Student: The target is a bacterial translational machinery protein: MNNYVVWLDSKDAHIFSLKTTGIEKTHLKKSESDHHRTPKSDMHKDKNAEPYYHHLAERLKDADQVLLMGPGLAKTHFKDYLDSHEANTLAKKIIGIETVEKMTENQIMASARKFFKHYDLFNSPI

The starting antibody Fv is: VH: QVQLVQSGAEVKKPGASVKVSCKAFGYIFKYSTSHWVRQAPGQGLEWVGWILMGKGRTNYAQKFQGRVTMTRDTSISTAYMELSRLRSDDTAVYYCARFGFIFGTLDIWGQGTMVTVSS VL: DIQMTQSPSSVSASVGDRVTIACRASESVDGFLNWYQQRPGKAPQLLIYADSILKSGVPSRFSGSGSGTDFTLTINSLQPEDFATYYCQQLNSRSLTFGGGTKLEIK

Computed backbone of the complex, before any changes:
Amino acid sequence: MNNYVVWLDSKDAHIFSLKTTGIEKTHLKKSESDHHRTPKSDMHKDKNAEPYYHHLAERLKDADQVLLMGPGLAKTHFKDYLDSHEANTLAKKIIGIETVEKMTENQIMASARKFFKHYDLFNSPI
Amino acid sequence: QVQLVQSGAEVKKPGASVKVSCKAFGYIFKYSTSHWVRQAPGQGLEWVGWILMGKGRTNYAQKFQGRVTMTRDTSISTAYMELSRLRSDDTAVYYCARFGFIFGTLDIWGQGTMVTVSS
Amino acid sequence: DIQMTQSPSSVSASVGDRVTIACRASESVDGFLNWYQQRPGKAPQLLIYADSILKSGVPSRFSGSGSGTDFTLTINSLQPEDFATYYCQQLNSRSLTFGGGTKLEIK
Repeated sequence: MNNYVVWLDSKDAHIFSLKTTGIEKTHLKKSESDHHRTPKSDMHKDKNAEPYYHHLAERLKDADQVLLMGPGLAKTHFKDYLDSHEANTLAKKIIGIETVEKMTENQIMASARKFFKHYDLFNSPI
Repeated sequence: QVQLVQSGAEVKKPGASVKVSCKAFGYIFKYSTSHWVRQAPGQGLEWVGWILMGKGRTNYAQKFQGRVTMTRDTSISTAYMELSRLRSDDTAVYYCARFGFIFGTLDIWGQGTMVTVSS
Repeated sequence: DIQMTQSPSSVSASVGDRVTIACRASESVDGFLNWYQQRPGKAPQLLIYADSILKSGVPSRFSGSGSGTDFTLTINSLQPEDFATYYCQQLNSRSLTFGGGTKLEIK
């Protein structure tokens, strides 16, 4: 099972893959995503943010469960993006959206492990 | 602003049922879990059960099995608890609370709904 | 199910005093112990989570400690607004268990 946690704000996403053999970490900056993907003619939503969300979604393609974390609205806007572009796929893999303050990588990972532990407990058959 | 707003006080006769509502504001309802906790006058907190807002799965304290039903309506971000075959010792304030999966805590509470059962 | 025993059931103290409240679980679990404060006529509010971590905005005069089956809440330099009832709580498999509560009365 490929569990992911993404801590994101309007400028940066920190992507952690919680695999059986360890943790893989990836950092995506909004500015790195601006140059390559979404035509500027697609102009009705967060027009400067769609390439960023597109690249983030590409990094999550093999996810089974995704926890989104962050201090502001970026996590909600990313969920809205997924509902519009990945409704039957990745959007269904989002299992939580948590408002949190700025955190270290170790704090993000500890919080994610606790979240998945509690989530799996309540979602397991009785 | 994150908050939970519950329906108003209820007065019921023994044998009746009551359905309490809990409307959520300021967070994405379908990813949440609501817990129901009651408090009889002058007494402590007693956990009643929980409901997962996304899947509708429930788990009830053994004491309430067969008498409590928890439901939700995601379209209006509202959770419900119905308690049937009321008796005088069901007189209590009934709270809804959001469960925070990260910390395993009841981090947001409704204002409470007084249910009075009297003949 | 886990039984949570909380003591004392009530305590009277003066402003400035140090108060300690105990909570004992019937068995050790992989859950964390949480503390809630309930002021008269109000809903409970989360005070301490994960045994010892203060929720944001909680004054530093509050502290939690303990592990396994034995836990304590300590209030240093008691203030008038600390008049409340305090509950411990643990997640037990798929259910929550509360202690019986400790009513703190200011002399």

Tutor: Every complex we discuss is a computed model, and every binding outcome is a prediction, not a measurement.

Student: Numbering each chain sequentially, what would you expect from heavy T33V together with light R94G?

Tutor: Expect weaker binding, likely. In CDR-H1, heavy V33 packs against target F122, which threonine only grazes. In CDR-L3, however, light R94 hydrogen-bonds to the target's P125 backbone and rests on I126, and glycine gives up both. Light L91 also leaves target F122, while light D30 gains a salt bridge to target K117. This mutant can't tell us which mutation is responsible.

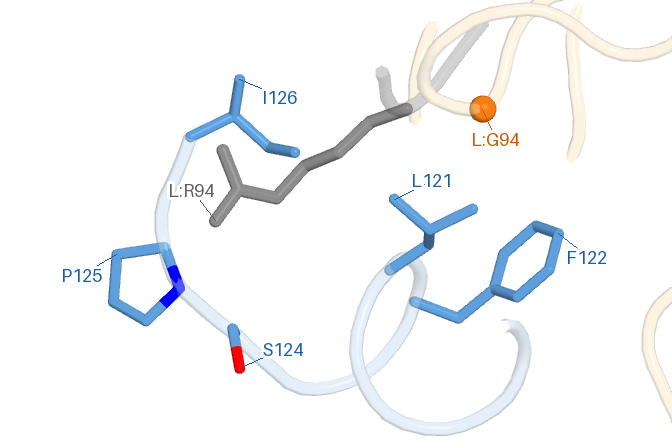
Light R94G near target F122, P125 and I126, with the old side chain gray, the new one orange and target residues blue. Dashes in these pictures mark polar contacts in a single prediction; the text counts only contacts that most of the models share.

Student: How does light R94L fare against the incumbent, our best design so far?

Tutor: It is predicted to fare worse, so we keep the starting design. Leucine lies against target L121 and F122 instead of P125 and I126, and heavy F101 loses its backbone hydrogen bond to target H118. Hydrophobic packing seems a poor substitute for arginine's reach and hydrogen bonding.

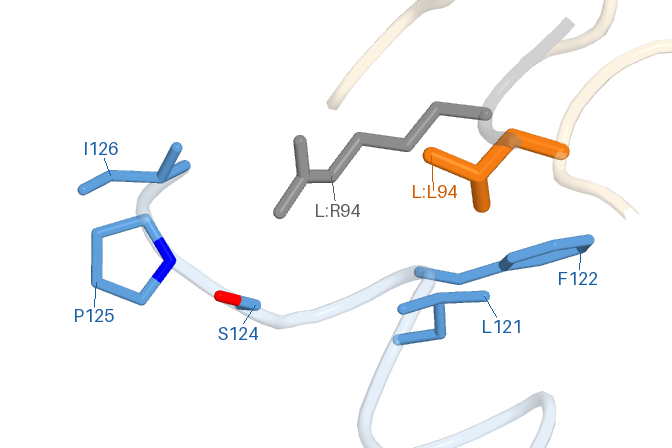
Light R94L with target L121, F122, P125 and I126.

Student: Which binds more tightly, light R94F or the incumbent?

Tutor: The incumbent, by a wide predicted margin. The mutant has no reliable modelled placement on the target, so I can't describe phenylalanine's contacts, though its ring cannot supply arginine's hydrogen bond.

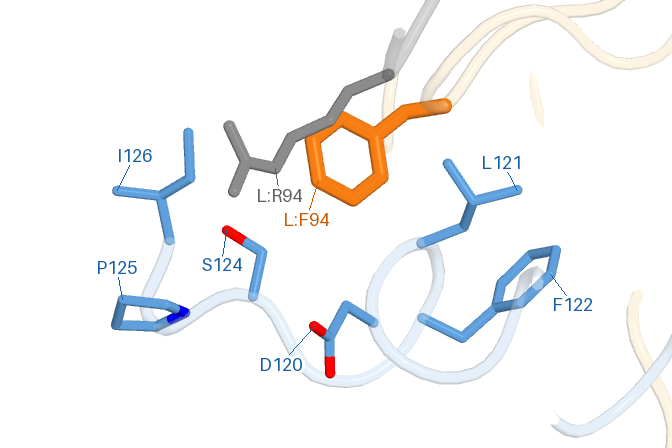
Light R94F with target L121, F122, P125 and I126.

Student: What should I expect from heavy F101R?

Tutor: Expect much weaker binding. In CDR-H3, heavy F101 nestles among target F115, H118, Y119 and F122. With arginine, no trustworthy arrangement of the complex emerges. This aromatic patch presumably suits a ring far better than a flexible, charged side chain.

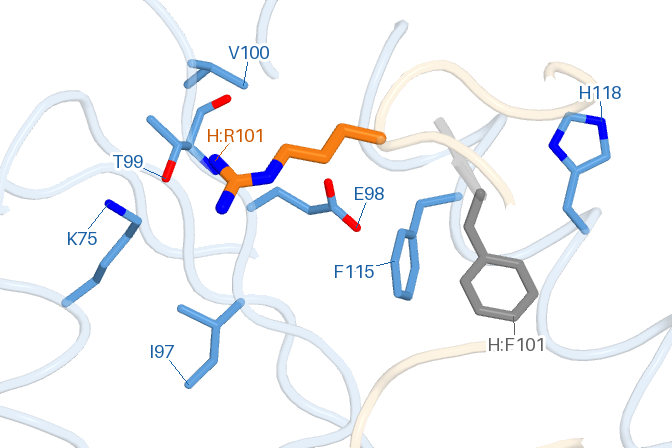
Heavy F101R, laid onto the earlier design's pose, with target I97, E98, F115 and H118.

Student: Briefly, how does heavy I28F fare?

Tutor: Better, in the prediction, and it becomes the incumbent. Isoleucine at this CDR-H1 position touches target I97; phenylalanine keeps that contact and also reaches target K75. The larger ring probably helps by covering more surface, since lysine's long hydrocarbon stem can serve as a packing partner.

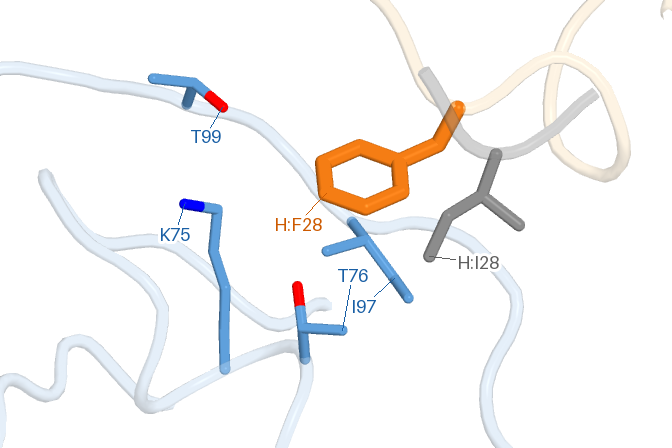
Heavy I28F with target K75 and I97.

Student: Compare light K55H with the incumbent. Which binds more tightly?

Tutor: Neither; the predictions look equivalent, and lysine stays. Neither residue makes lasting contact with the target from this CDR-L2 position, which may be why the swap matters so little.

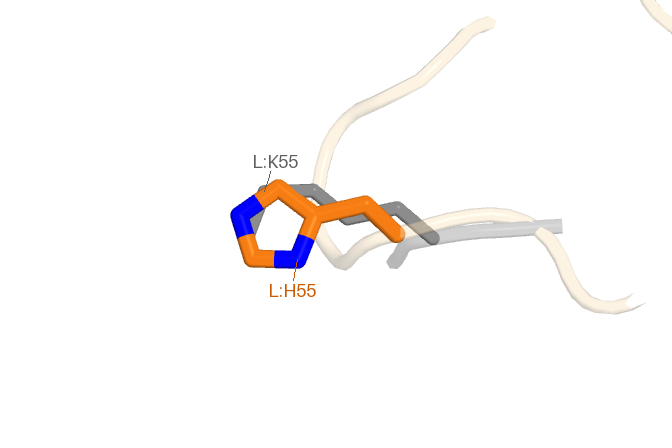
Light K55H, with no target residue close enough to be drawn.

Student: What would you expect if we apply heavy I102R?

Tutor: Expect roughly unchanged binding. Isoleucine in CDR-H3 sits against target E98, S111 and F115. Arginine still packs against E98 and F115, forms a salt bridge with E98 and hydrogen-bonds to S111. The cost of taking charged groups out of water may cancel those gains. The incumbent stands.

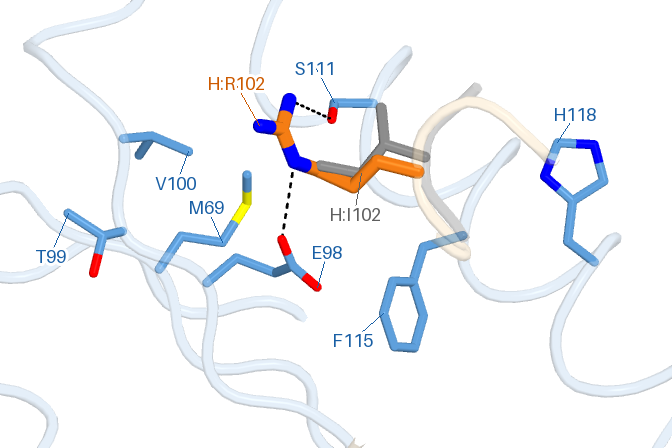
Heavy I102R with target E98, S111 and F115.

Student: How does heavy H35A do against the incumbent?

Tutor: It is predicted to do worse. Histidine in CDR-H1 leans on target F122, whereas alanine makes no stable contact. Heavy T33 and L52 now meet F122, but heavy F101 loses its packing with target H118 and Y119 and its backbone hydrogen bond to H118. Removing the histidine ring appears to unsettle the neighboring loop.

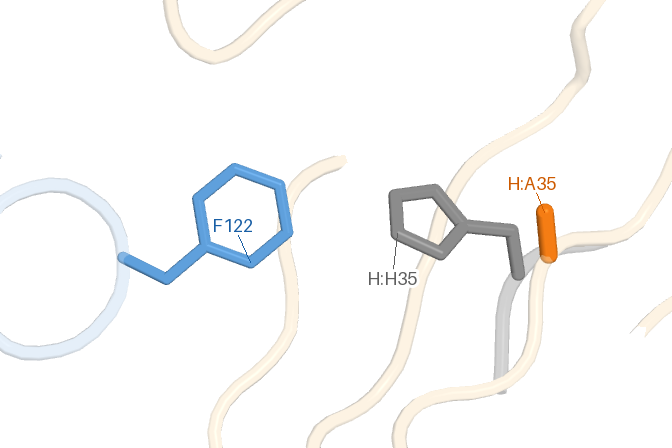
Heavy H35A with target F122.

Student: Between heavy G104S and the incumbent, which is tighter?

Tutor: The incumbent, as modelled. Glycine in CDR-H3 only brushes target H118, and serine hydrogen-bonds to it. Yet despite further gains elsewhere, heavy F101 loses its own bond to H118 and its contact with target Y119, and heavy H35 comes off target F122. The new bond may come at the expense of a better arrangement.

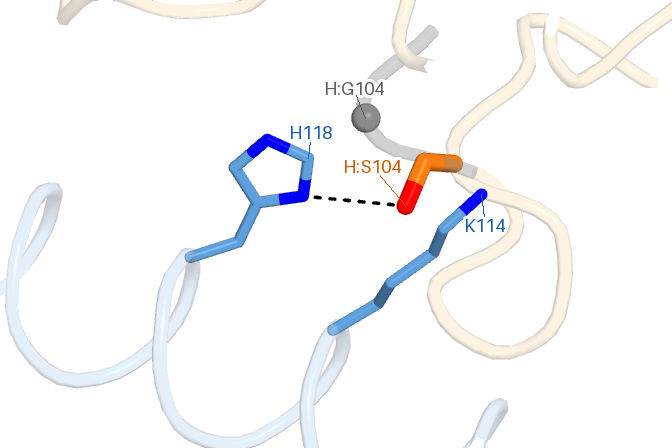
Heavy G104S with target K114 and H118.

Student: What do you expect from heavy Y31F combined with light S93R?

Tutor: Expect about the same binding, so neither is kept. In CDR-H1, heavy F31 lacks tyrosine's hydrogen bond to target K79 but preserves the packing against K79 and I94 through I97. Light position 93, in CDR-L3, skims target L121 either way. The ring seems to matter more than the hydroxyl, unless the mutations offset each other.

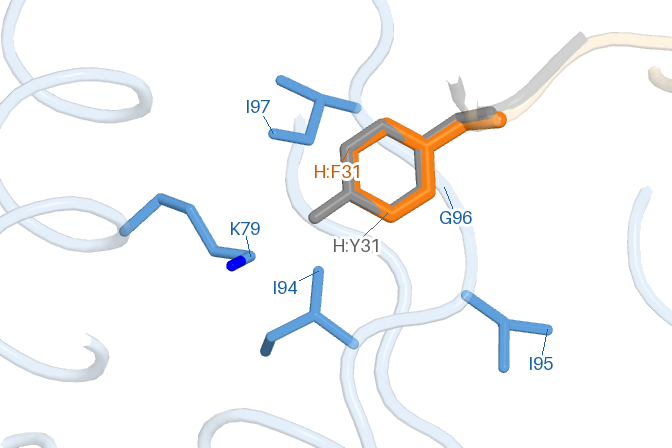
Heavy Y31F with target K79, I94, I95, G96 and I97.

Student: Could you describe how light F32E fares?

Tutor: It is predicted to fare better, and joins heavy I28F in the incumbent. Phenylalanine in CDR-L1 lies across target K117, H118 and L121. Glutamate retains the H118 packing, hydrogen-bonds to that histidine and forms a salt bridge with K117. Heavy L52 also picks up target F122. A carboxylate plausibly complements this basic, polar part of the helix better than a nonpolar ring.

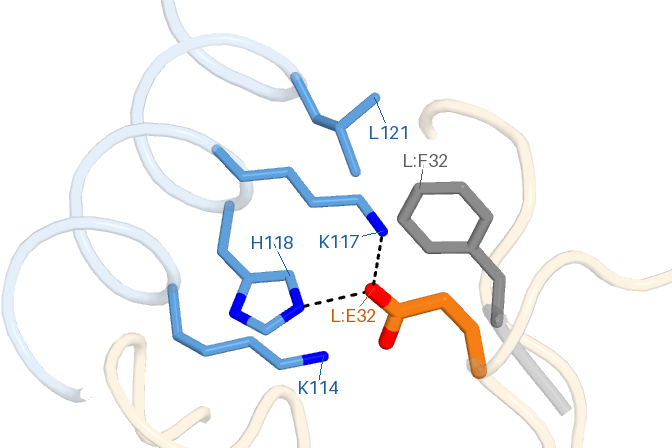
Light F32E with target K114, K117, H118 and L121.

Student: Which holds the target more tightly, heavy L52I or this incumbent?

Tutor: Neither; their computed binding is about equal, so leucine remains. Both isomers meet target F122 from CDR-H2. Isoleucine also touches target N123, with no evident benefit.

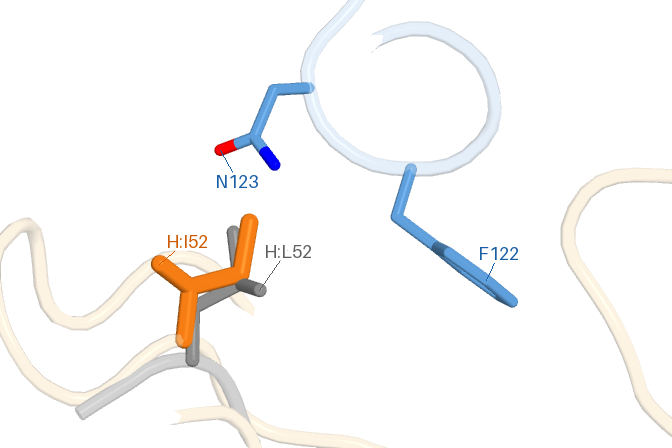
Heavy L52I with target F122 and N123.

Student: What would you expect from light E32T plus light R94W?

Tutor: Expect far weaker binding. Light E32 engages target K117 and H118, while light R94 here hydrogen-bonds to the target backbone at L121, S124 and P125 and rests on I126. Neither replacement keeps a steady hold on the target. Both losses probably hurt, but their shares can't be separated.

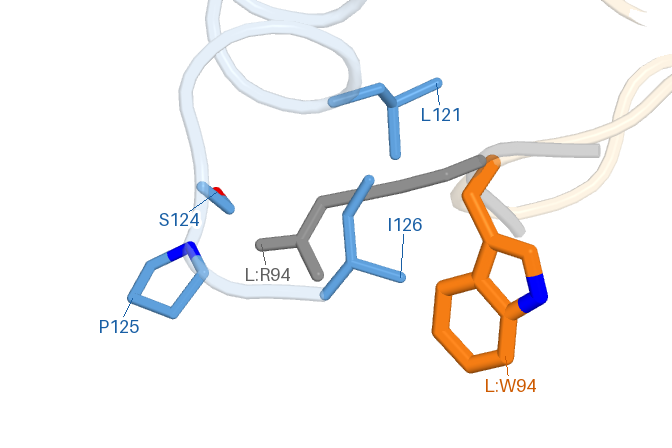
Light R94W with target L121, S124, P125 and I126.

Student: How does heavy T33V with heavy F103L fare?

Tutor: Better, by prediction, and both enter the incumbent. Heavy T33 has no stable target contact here, whereas valine, similar in shape but nonpolar, packs against target F122. Heavy position 103, in CDR-H3, only grazes target H118 before and after. Meanwhile heavy H35 and L52 leave F122, and light R94 loses its bond to target L121. Valine's packing is a plausible explanation, but neither mutation appears alone, so neither can take the credit.

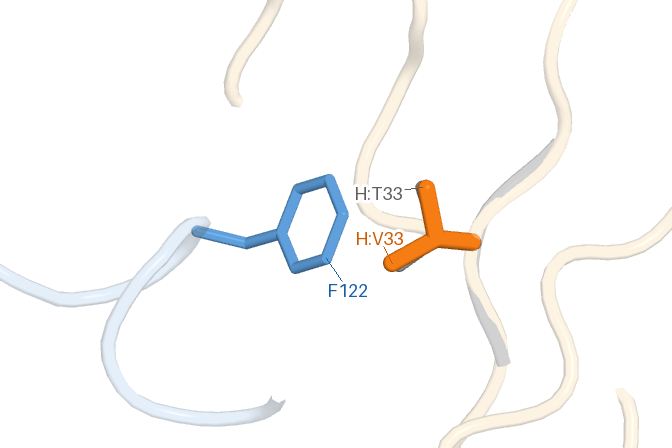
Heavy T33V with target F122.

Student: Compare heavy G104L with the incumbent. Which binds more tightly?

Tutor: The incumbent is predicted to. Leucine packs against target H118, which glycine hardly reaches, but heavy F99 loses its packing there and heavy F101 its backbone hydrogen bond. Heavy F28 also leaves target K75, and gains elsewhere apparently don't compensate. Since polar serine and nonpolar leucine both fall short, I infer that this position needs glycine's smallness or backbone freedom.

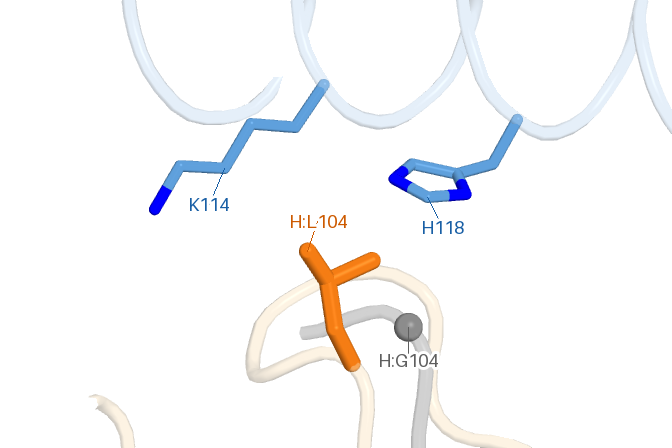
Heavy G104L with target K114 and H118.

Student: Which design is best overall?

Tutor: The one carrying heavy I28F, T33V and F103L with light F32E. It is predicted to bind far better than the start, and its interface is modelled with confidence.

Its sequence is: VH: QVQLVQSGAEVKKPGASVKVSCKAFGYFFKYSVSHWVRQAPGQGLEWVGWILMGKGRTNYAQKFQGRVTMTRDTSISTAYMELSRLRSDDTAVYYCARFGFILGTLDIWGQGTMVTVSS VL: DIQMTQSPSSVSASVGDRVTIACRASESVDGELNWYQQRPGKAPQLLIYADSILKSGVPSRFSGSGSGTDFTLTINSLQPEDFATYYCQQLNSRSLTFGGGTKLEIK

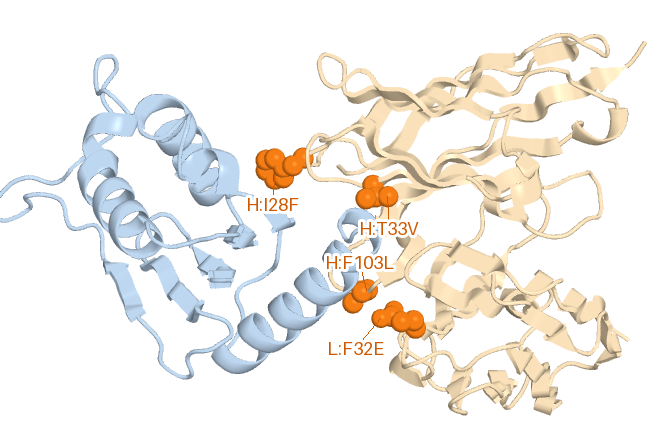
The whole final complex, with the target pale blue, the binder pale orange and side chains that differ from the start as orange spheres.

Student: So what does this target want from a binder?

Tutor: The predictions favor aromatic and hydrophobic cover for target F115, H118, Y119 and F122. Heavy F101 spans that patch, heavy V33, W50 and F99 gather around F122, and light L91 covers neighboring target L121. Heavy position 102 meets target E98 and F115, with isoleucine and arginine serving about equally. Along target I94 through I97 and K75, they favor rings at heavy positions 28 and 31.

They also favor particular polar partners: glutamate at light 32 for target K117 and H118, and arginine at light 94 for the backbone near the target's C-terminus, a stretch that heavy R57 also hydrogen-bonds to.

They argue against replacing light R94 with glycine or a hydrophobic residue, putting arginine at heavy 101, trimming heavy H35 to alanine, or enlarging heavy G104. An added contact is not automatically a gain: each mutant modelled as trading away heavy F101's backbone hydrogen bond to target H118 is predicted to bind more weakly, whatever it picks up elsewhere.